# Mutating a minibinder against a WYL domain-containing protein

The target was a WYL domain-containing protein from Oscillospiraceae.

Target sequence: MRPKTRIRYTTRGDIVRVDQIDGRHYPVLAFCTADGRQITSRVRTSLPLEQVLNPRLTQRFLQRPLPICNVLVRYCPGDPWDFYAAYL

Starting binder sequence: SDDDESIKDLAKDFLKAIDADDARKARLQLRLLAANLRILFELNGSASERDRRAVFAVVDRMHEVVEDSDDEAAYRRAFEEAVRLLRELQ

Computed backbone of the complex, before any changes:
Amino acid sequence: MRPKTRIRYTTRGDIVRVDQIDGRHYPVLAFCTADGRQITSRVRTSLPLEQVLNPRLTQRFLQRPLPICNVLVRYCPGDPWDFYAAYL
Amino acid sequence: SDDDESIKDLAKDFLKAIDADDARKARLQLRLLAANLRILFELNGSASERDRRAVFAVVDRMHEVVEDSDDEAAYRRAFEEAVRLLRELQ
């Protein structure tokens, strides 16, 4: 018997803003689910960019104009706020 | 370049975690590698669309094993696929 696998749908979304909390930066994604719900949220379990990206890539990312479009998003259809853009 | 050296350092840190049999650290290092590699190719104006697609596919597989598995062997297999691709891209 195989272990349960969580189903995720793939879509594209935009990074519409970056929230700053205690000097750390958290990207906020906006995407639409397959059934038409609009989700605007940071990744629920996100680390700040400063912990994920090297310093040079962090600065280059923060200097890019927003929105950054066509970001791949993988979300749970039953709970779309449980999504990953792991490279963000 | 400095960005290439950063990717190599993350790969080295993953291999150190594997050698130490530290699955939790290996998972973290694979997540960091995937994120940096993805953003590097997102921001790289010189990369072809073909190369970008190939890198993004490998990054997706790394991310999937990181989020869906505690299996160190799966982490290693995804890492090895990424290394093979990066060698082909020079």
């Amino acid at each position: 018997m195989r272990p349960k696998t969580r189903i995720r749908y793939t879509t594209r979304g935009d990074i519409v803003r970056v929230d700053q909390i205690d000097g750390r930066h958290y990207p906020v994604l906006a995407f639409c689910t397959a059934d038409g719900r609009q989700i605007t949220s940071r990744v629920r379990t996100s680390l700040p960019l400063e912990q994920v990206l090297n310093p040079r890539l962090t600065q280059r990312f923060l200097q890019r104009p927003l929105p950054i479009c066509n970001v791949l998003v993988r979300y749970c259809p039953g709970d779309p706020w449980d999504f990953y853009a792991a490279y963000l | 370049s400095d960005d290439d050296e950063s990717i190599k350092d993350l790969a080295k840190d993953f291999l150190k975690a594997i050698d130490a049999d530290d699955a939790r650290k290996a998972r973290l290092q694979l997540r960091l590698l995937a994120a940096n590699l993805r953003i590097l190719f997102e921001l790289n104006g010189s990369a072809s669309e073909r190369d970008r697609r190939a890198v993004f596919a490998v990054v997706d597989r790394m991310h999937e094993v990181v989020e869906d598995s505690d299996d160190e062997a799966a982490y290693r297999r995804a890492f090895e696929e990424a290394v093979r691709l990066l060698r082909e891209l020079q």

All structures and binding outcomes here were computed predictions, untested by experiment.

## Round 1: p.Glu67Lys

Following p.Glu67Lys, the binder was predicted to bind far less tightly than its parent, the starting design. Glu67, on binder helix 3, had rested against target Tyr84; with lysine, the binder could not be placed reliably. The charge reversal probably suited this site poorly, since target Arg8 lay nearby. The mutation was dropped.

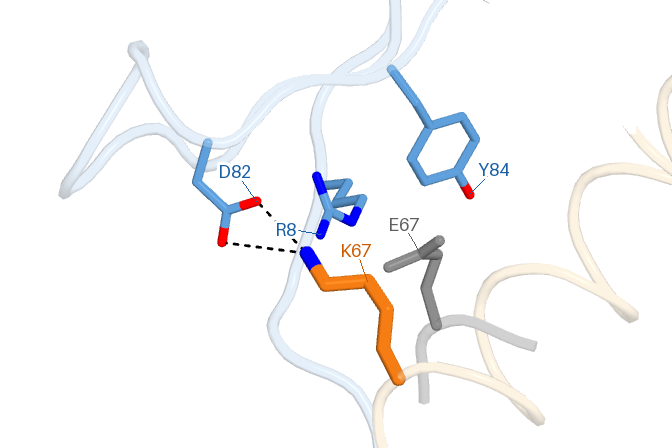
The p.Glu67Lys site, with the old side chain in gray, the new one in orange, and target Arg8, Asp82 and Tyr84 in blue. The close-ups each come from a single predicted structure, whose polar contacts are dashed; the text counts only contacts that most of the models share.

## Round 2: p.Ser6Arg + p.Ala35Thr

This round introduced p.Ser6Arg + p.Ala35Thr, and predicted affinity worsened. On binder helix 1, Ser6 had hydrogen-bonded to target Asn54, whereas arginine reached the backbone of target Gln51 and Val52. On helix 2, Ala35 had touched target Tyr87, whereas threonine met target Val52.

New hydrogen bonds formed elsewhere, but binder Asp3 lost its salt bridge to target Arg60, and binder Asn36 lost its hold on target Asn54 and Leu57. Either larger side chain might have unsettled these neighbors. Neither was kept.

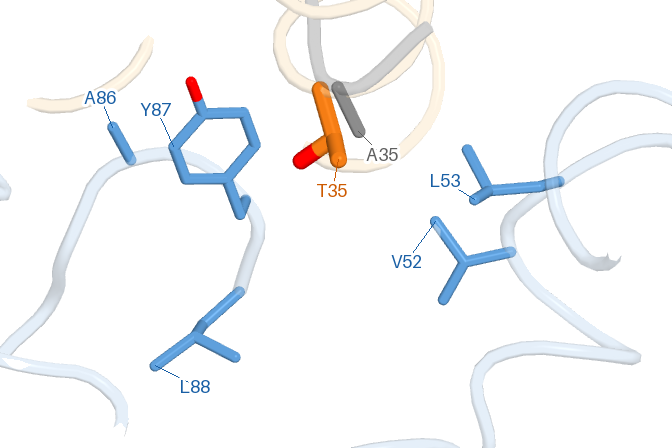
The p.Ala35Thr site with target Val52, Leu53 and Tyr87.

## Round 3: p.Asn36Met + p.Leu43Asp

Against the target, the p.Asn36Met + p.Leu43Asp form was predicted to perform far worse than the parent. On binder helix 2, Asn36 had hydrogen-bonded to the backbone of target Val52 and Asn54, while Leu43 had lain against target Arg60 and Arg64.

No dependable complex emerged, and the pair was discarded. Methionine lacked the amide for those bonds, and aspartate offered little nonpolar surface to the arginine stems, so either could have been responsible.

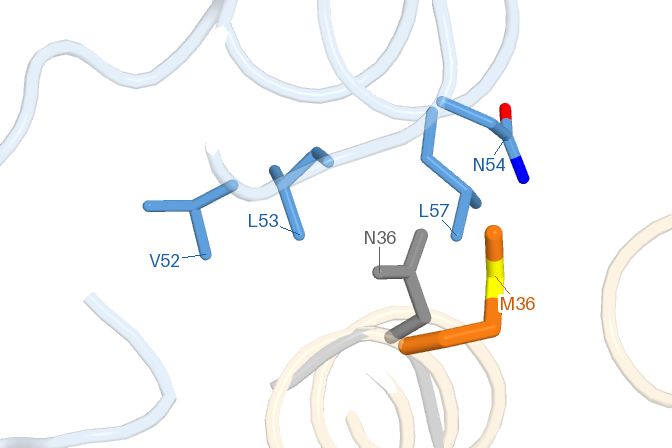
The p.Asn36Met site, laid onto the parent's pose, with target Val52, Leu53, Asn54 and Leu57.

## Round 4: p.Ser6Asn + p.Asn36Phe

With p.Ser6Asn + p.Asn36Phe, the binder was expected to bind less tightly. Binder Phe36 preserved asparagine's packing against target Leu53 and Leu57 but lost its hydrogen bonds to the backbone of target Val52 and Asn54. Binder Asn6 now bonded to that same stretch.

The binder also shifted, and its Asp3 lost the salt bridges to target Arg56 and Arg60. Supplying the backbone bonds from another helix was apparently an incomplete substitute, and the parent stayed.

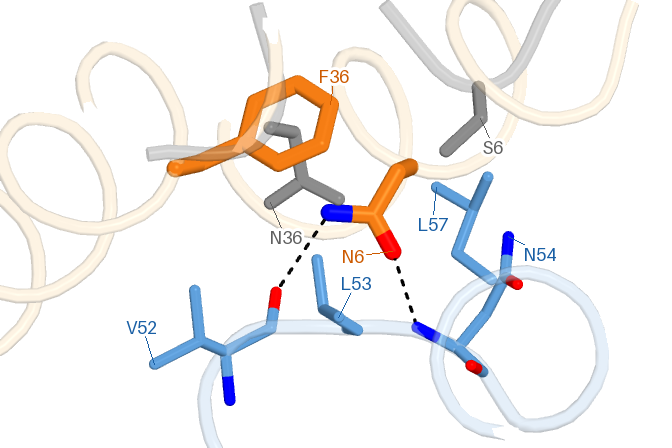
The p.Ser6Asn + p.Asn36Phe sites with target Val52, Leu53, Asn54 and Leu57.

## Round 5: p.Arg31Met + p.Asp60Phe

The mutations were p.Arg31Met + p.Asp60Phe, and computed affinity fell sharply. Arg31 on binder helix 2 had only grazed target Thr45, while Asp60 on helix 3 had sat against target Leu72. The variant had no convincing placement and was set aside. Putting a bulky ring in place of a small acid near target Arg74 was a plausible cause, but its effect was not isolated.

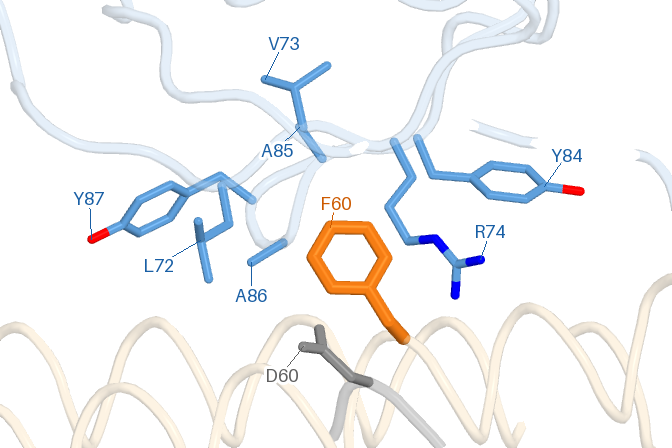
The p.Asp60Phe site with target Leu72, Arg74 and Tyr84.

## Round 6: p.Arg38Leu + p.His63Phe

The p.Arg38Leu + p.His63Phe form fared far worse than the parent in the prediction. Binder Arg38, on helix 2, had leaned on target Tyr87, and binder His63, on helix 3, on target Tyr84 and Ala86. Both mutations removed polar groups, but the binding geometry became too uncertain to show which mattered. Neither was carried forward.

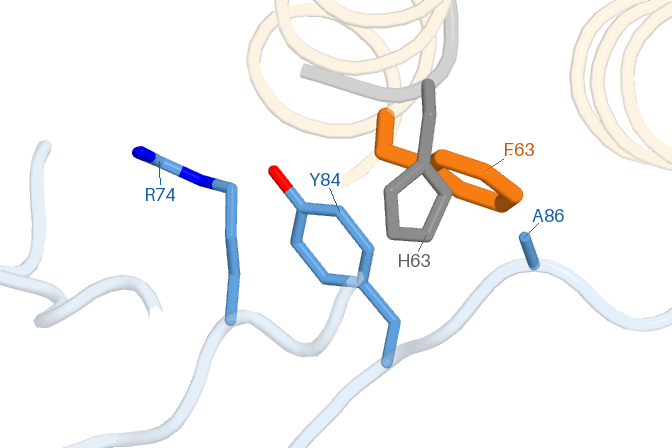
The p.His63Phe site with target Arg74, Tyr84 and Ala86.

## Round 7: p.Asp3Lys + p.Arg38Met

After p.Asp3Lys + p.Arg38Met, predicted binding was much weaker. Asp3 on binder helix 1 had formed salt bridges with target Arg56 and Arg60, where lysine would probably be repelled. Methionine at binder position 38 removed the flat, charged end of the arginine beside target Tyr87. No reliable arrangement was found, the two effects could not be separated, and both mutations were dropped.

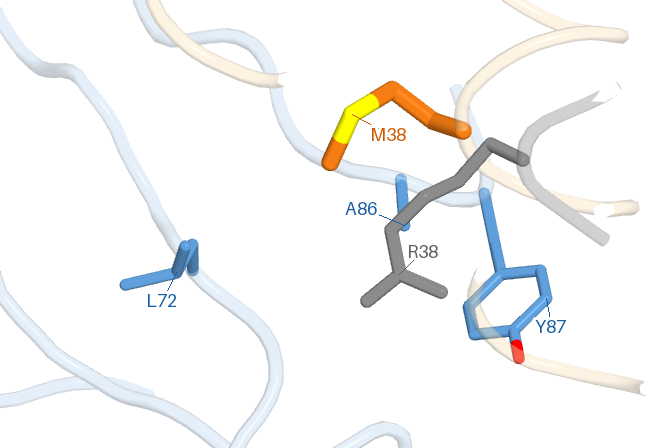
The p.Arg38Met site with target Leu72, Ala86 and Tyr87.

## Round 8: p.Glu67Asp

This round tested p.Glu67Asp, and modelled affinity declined. The shorter acid kept the contact with target Tyr84, added salt bridges to target Arg8 and Arg74, and hydrogen-bonded through its backbone to target Arg2. These apparent gains did not explain the result. Negative charge alone was evidently insufficient, and the binder retained Glu67.

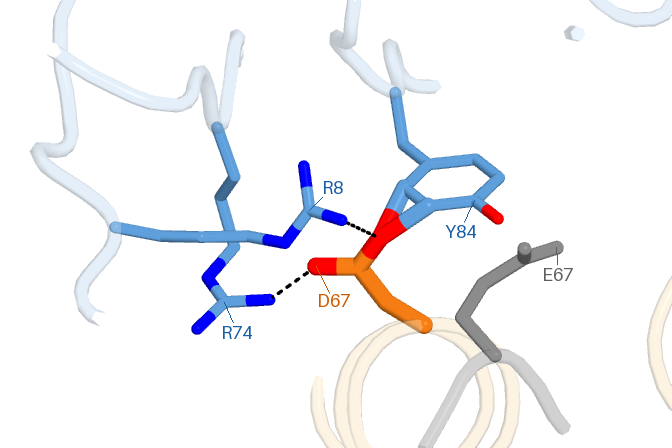
The p.Glu67Asp site with target Arg8, Arg74 and Tyr84.

## Round 9: p.Leu40Met

The p.Leu40Met form was predicted to perform on a par with the parent. Leu40 on binder helix 2 had nestled against target Leu57, which the more flexible methionine only brushed. Elsewhere, binder Arg38 met target Ala86 and binder Asp68 paired with target Arg8, perhaps offsetting the looser packing. The parent was kept.

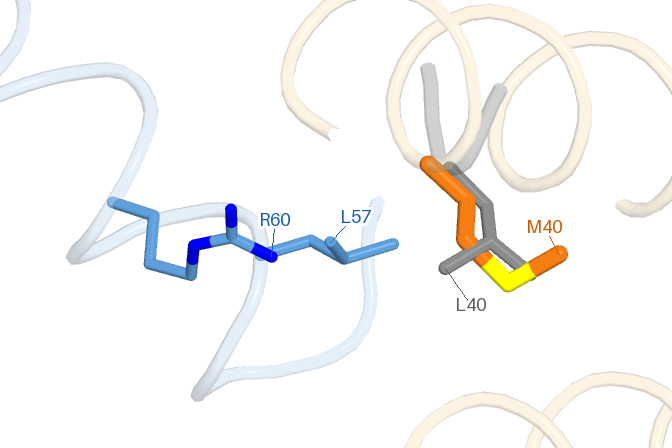
The p.Leu40Met site with target Leu57 and Arg60.

## Round 10: p.Asp2Ala

Following p.Asp2Ala, the binder was expected to bind about as tightly as the parent. Neither side chain, at the start of binder helix 1, made a lasting contact with the target, which probably explained why removing the charge mattered so little. The mutation was not adopted.

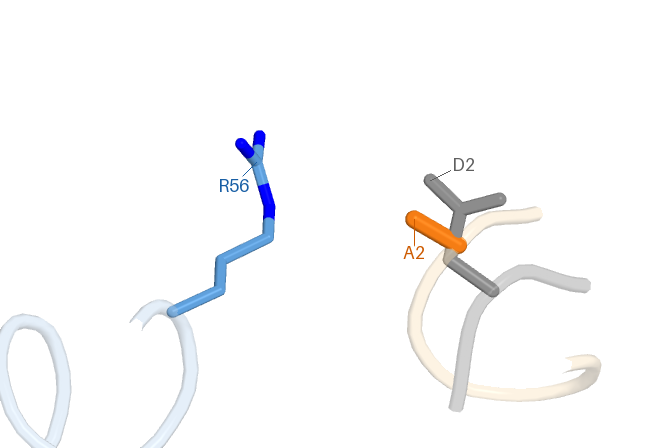
The p.Asp2Ala site with target Arg56.

## Round 11: p.Asp60Ser + p.Glu67Lys

The pair p.Asp60Ser + p.Glu67Lys was introduced, and predicted affinity dropped steeply. The two acids on binder helix 3 had contacted target Leu72 and Tyr84, respectively, and the variant could not be positioned with confidence. Because p.Glu67Lys alone had already caused a large loss, little could be learned about the serine. Both were discarded.

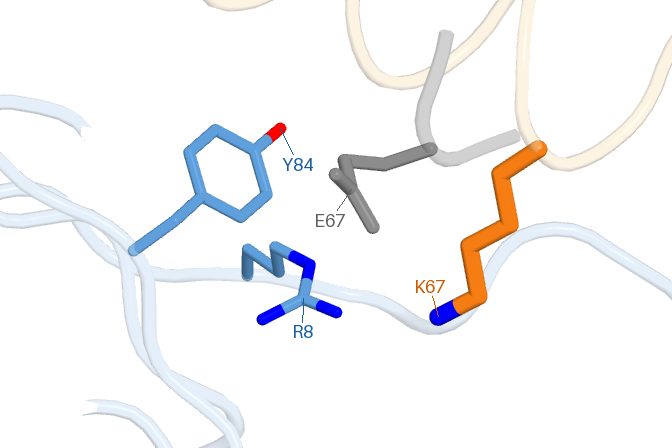
The p.Glu67Lys site with target Arg8 and Tyr84.

## Round 12: p.Arg38Leu

Against the target, the p.Arg38Leu form was computed to perform far worse than the parent. Leucine touched target Ala86 where arginine had touched target Tyr87, and the binder moved. Its Phe56 and Asp60 gained contacts with target Arg74, but its Asn36 and Leu43 lost hydrogen bonds to target Asn54 and Arg60, respectively.

The long, polar arginine seemed to help hold helix 2 in register, and it was retained. Its loss alone could have accounted for round 6.

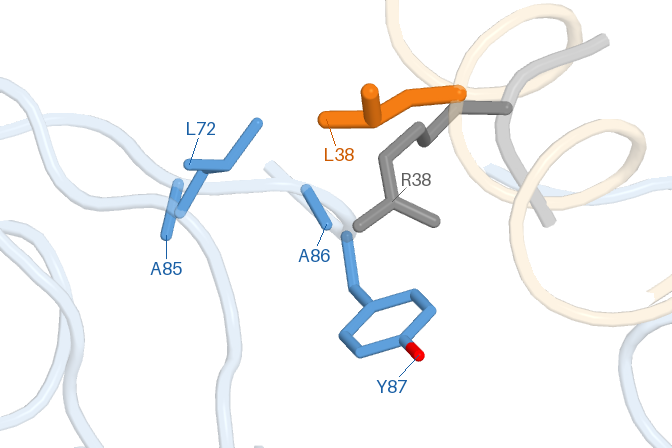
The p.Arg38Leu site with target Leu72, Ala86 and Tyr87.

## Round 13: p.Asn36Met + p.Asp60Leu

With p.Asn36Met + p.Asp60Leu, the binder was predicted to bind much less tightly. It gave up both the amide that had bonded to the backbone of target Val52 and Asn54 and the acid beside target Leu72. No trustworthy complex resulted, and the parent stood. As in rounds 3 to 5, this suggested a need for polar groups at these sites, without isolating either.

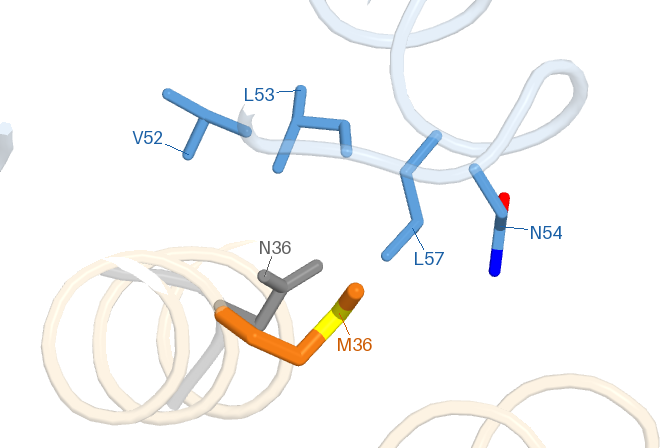
The p.Asn36Met site with target Val52, Leu53, Asn54 and Leu57.

## Round 14: p.Arg31Leu + p.Glu42Phe

This round combined p.Arg31Leu + p.Glu42Phe, and computed affinity worsened. On binder helix 2, Leu31 lost arginine's faint contact with target Thr45. Phe42 settled against target Arg64, Ile68 and Tyr87, where glutamate had only skimmed the first two.

The binder shifted, however, and its His63 left target Ala86. The added packing may have come at the expense of the overall fit, though either mutation could have contributed. Neither was kept.

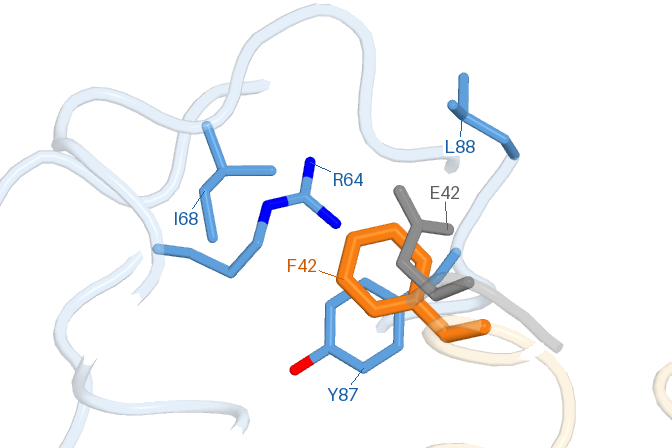
The p.Glu42Phe site with target Arg64, Ile68 and Tyr87.

## Round 15: p.Glu64Tyr

The p.Glu64Tyr form was predicted to perform better than the parent. Glu64 on binder helix 3 had scarcely reached target Arg74, whereas tyrosine lay against both target Leu72 and Arg74. The leucine and the arginine's hydrocarbon stem probably offered a patch better served by nonpolar surface than by charge.

Binder Asp68 also gained a salt bridge to target Arg8 and packing against target Tyr84, which binder His63 no longer touched. This variant became the parent.

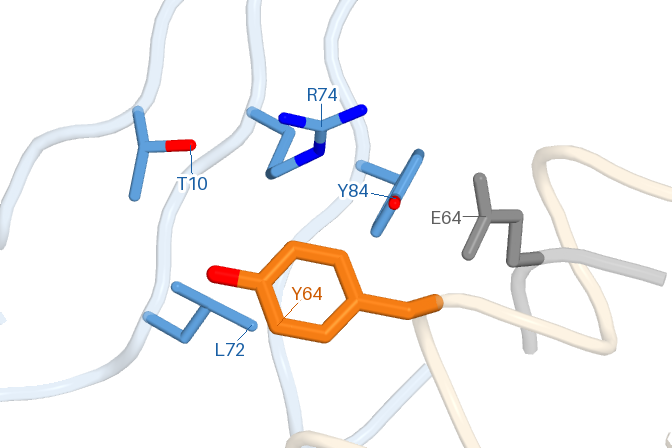
The p.Glu64Tyr site with target Leu72, Arg74 and Tyr84.

## Round 16: p.Ser6Arg + p.Glu67Pro

After p.Ser6Arg + p.Glu67Pro, modelled binding was far weaker than the new parent's. Binder Ser6 had hydrogen-bonded to target Asn54, while binder Glu67 had touched target Tyr84 and bonded through its backbone to target Arg2. The variant found no clear placement and was dropped. Proline may have distorted helix 3, but the arginine had also featured in the loss in round 2.

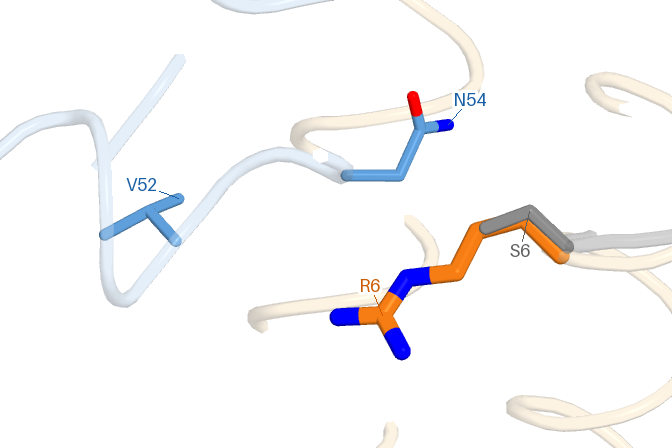
The p.Ser6Arg site, laid onto the parent's pose, with target Val52 and Asn54.

## Round 17: p.Glu67Lys

The mutation p.Glu67Lys was tried on the Tyr64 parent, and predicted affinity fell greatly. Lysine still touched target Tyr84 and formed a salt bridge with target Asp82, but it sat close to the positive charge of target Arg8, and the backbone bond to target Arg2 was gone.

Farther away, binder Asp2 and Asp3 lost salt bridges to target Arg56 and Arg60, respectively. The contacts supported the repulsion inferred in round 1, and Glu67 stayed in the binder.

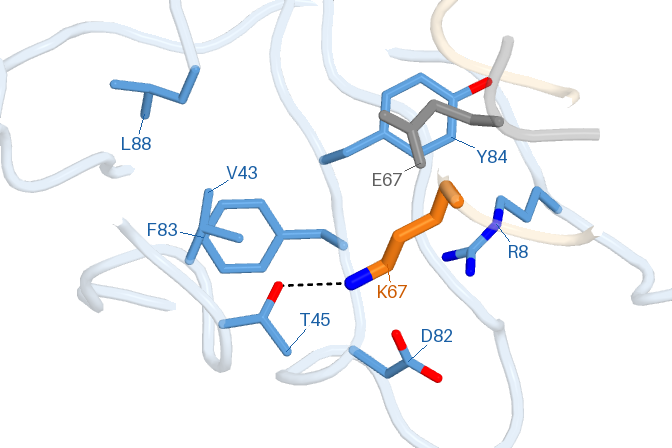
The p.Glu67Lys site with target Arg8, Asp82 and Tyr84.

## Round 18: p.His63Asn + p.Tyr64Ile

In the prediction, the p.His63Asn + p.Tyr64Ile form outperformed the parent. Like histidine, binder Asn63 touched target Ala86 and hydrogen-bonded to its backbone. Like tyrosine, binder Ile64 covered target Leu72 and Arg74, so that contact needed no aromatic ring.

The unchanged contacts did not explain the gain. The smaller side chains may have fitted more comfortably, but neither could be credited alone. Both were carried forward into the new parent.

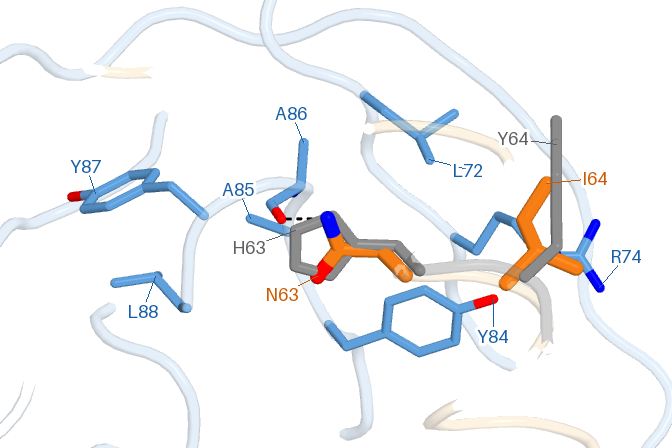
The p.His63Asn + p.Tyr64Ile sites with target Leu72, Arg74 and Ala86.

## Round 19: p.Ile39Val + p.Asp68Gly

Following p.Ile39Val + p.Asp68Gly, the binder was expected to bind far less tightly. Ile39 on binder helix 2 had reached target Leu53 and Phe61; the shorter valine kept the first but traded the second for target Leu57 and Tyr87. Binder Asp68 had formed salt bridges with target Arg8 and Arg74 and a hydrogen bond with target Tyr84, all of which glycine lost.

Binder Asp60 also lost a salt bridge to target Arg12. Removing this polar network was a likely cause, though altered packing or glycine's poor helix propensity could have contributed. The pair was rejected.

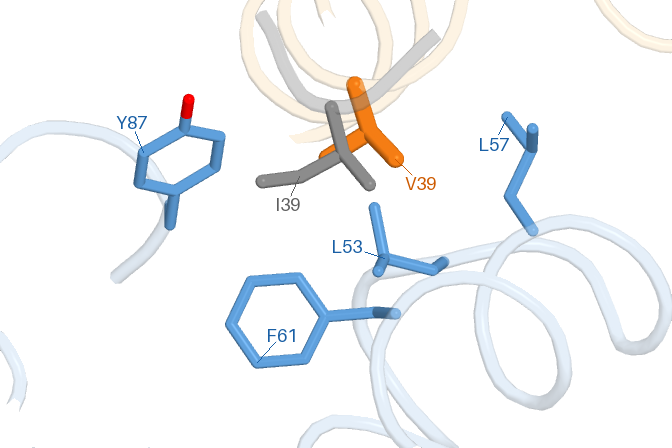
The p.Ile39Val site with target Leu53, Leu57, Phe61 and Tyr87.

## The final design: p.His63Asn + p.Glu64Ile

The best design came from round 18 and differed from the start by p.His63Asn + p.Glu64Ile. It was predicted to bind far better than the starting design, with a confidently modelled interface.

Final binder sequence: SDDDESIKDLAKDFLKAIDADDARKARLQLRLLAANLRILFELNGSASERDRRAVFAVVDRMNIVVEDSDDEAAYRRAFEEAVRLLRELQ

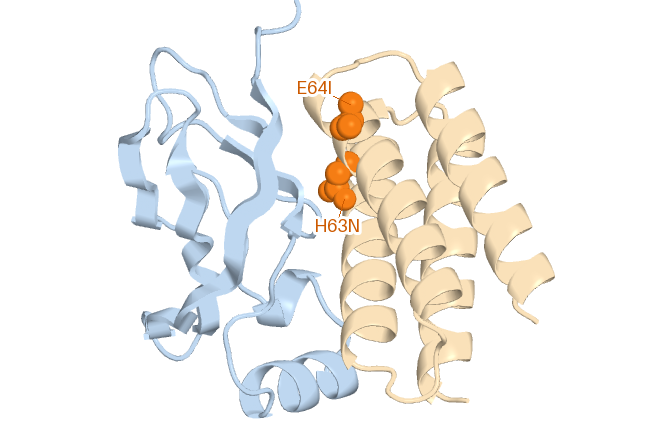
The whole final complex, with the target in pale blue, the binder in pale orange and the p.His63Asn + p.Glu64Ile side chains as orange spheres.

## What the predictions favored for this target

On binder helix 3, the predictions favored a hydrophobic contact surrounded by acids. Position 64 did best with a side chain that could cover target Leu72 and Arg74, particularly isoleucine alongside binder Asn63, which bonded to the backbone of target Ala86. Binder Asp60 paired with target Arg12, and binder Asp68 with target Arg8 and Arg74. At binder position 67, beside target Tyr84, glutamate was preferred to aspartate and strongly preferred to lysine.

On helix 2, the clearest preference was for binder Arg38, which in the final design hydrogen-bonded to the backbone of target Cys69. The favored arrangement also kept the amide of binder Asn36 on the backbone of target Val52 and Asn54, binder Ile39 against target Leu53 and Phe61, and binder Leu43 along target Arg60 and Arg64. On helix 1, it kept acidic Asp3 facing target Arg56 and Arg60, and small, polar Ser6 beside target Asn54. Binder positions 3, 6, 36, 39, 43, 60, 63 and 68 were changed only in pairs, so their individual needs remained less certain.

The binder tolerated p.Asp2Ala and p.Leu40Met without predicted benefit. The changes to avoid were those that placed positive charge near the target's arginines, put proline or glycine into the contact region of helix 3, or traded well-placed polar side chains for hydrophobic ones.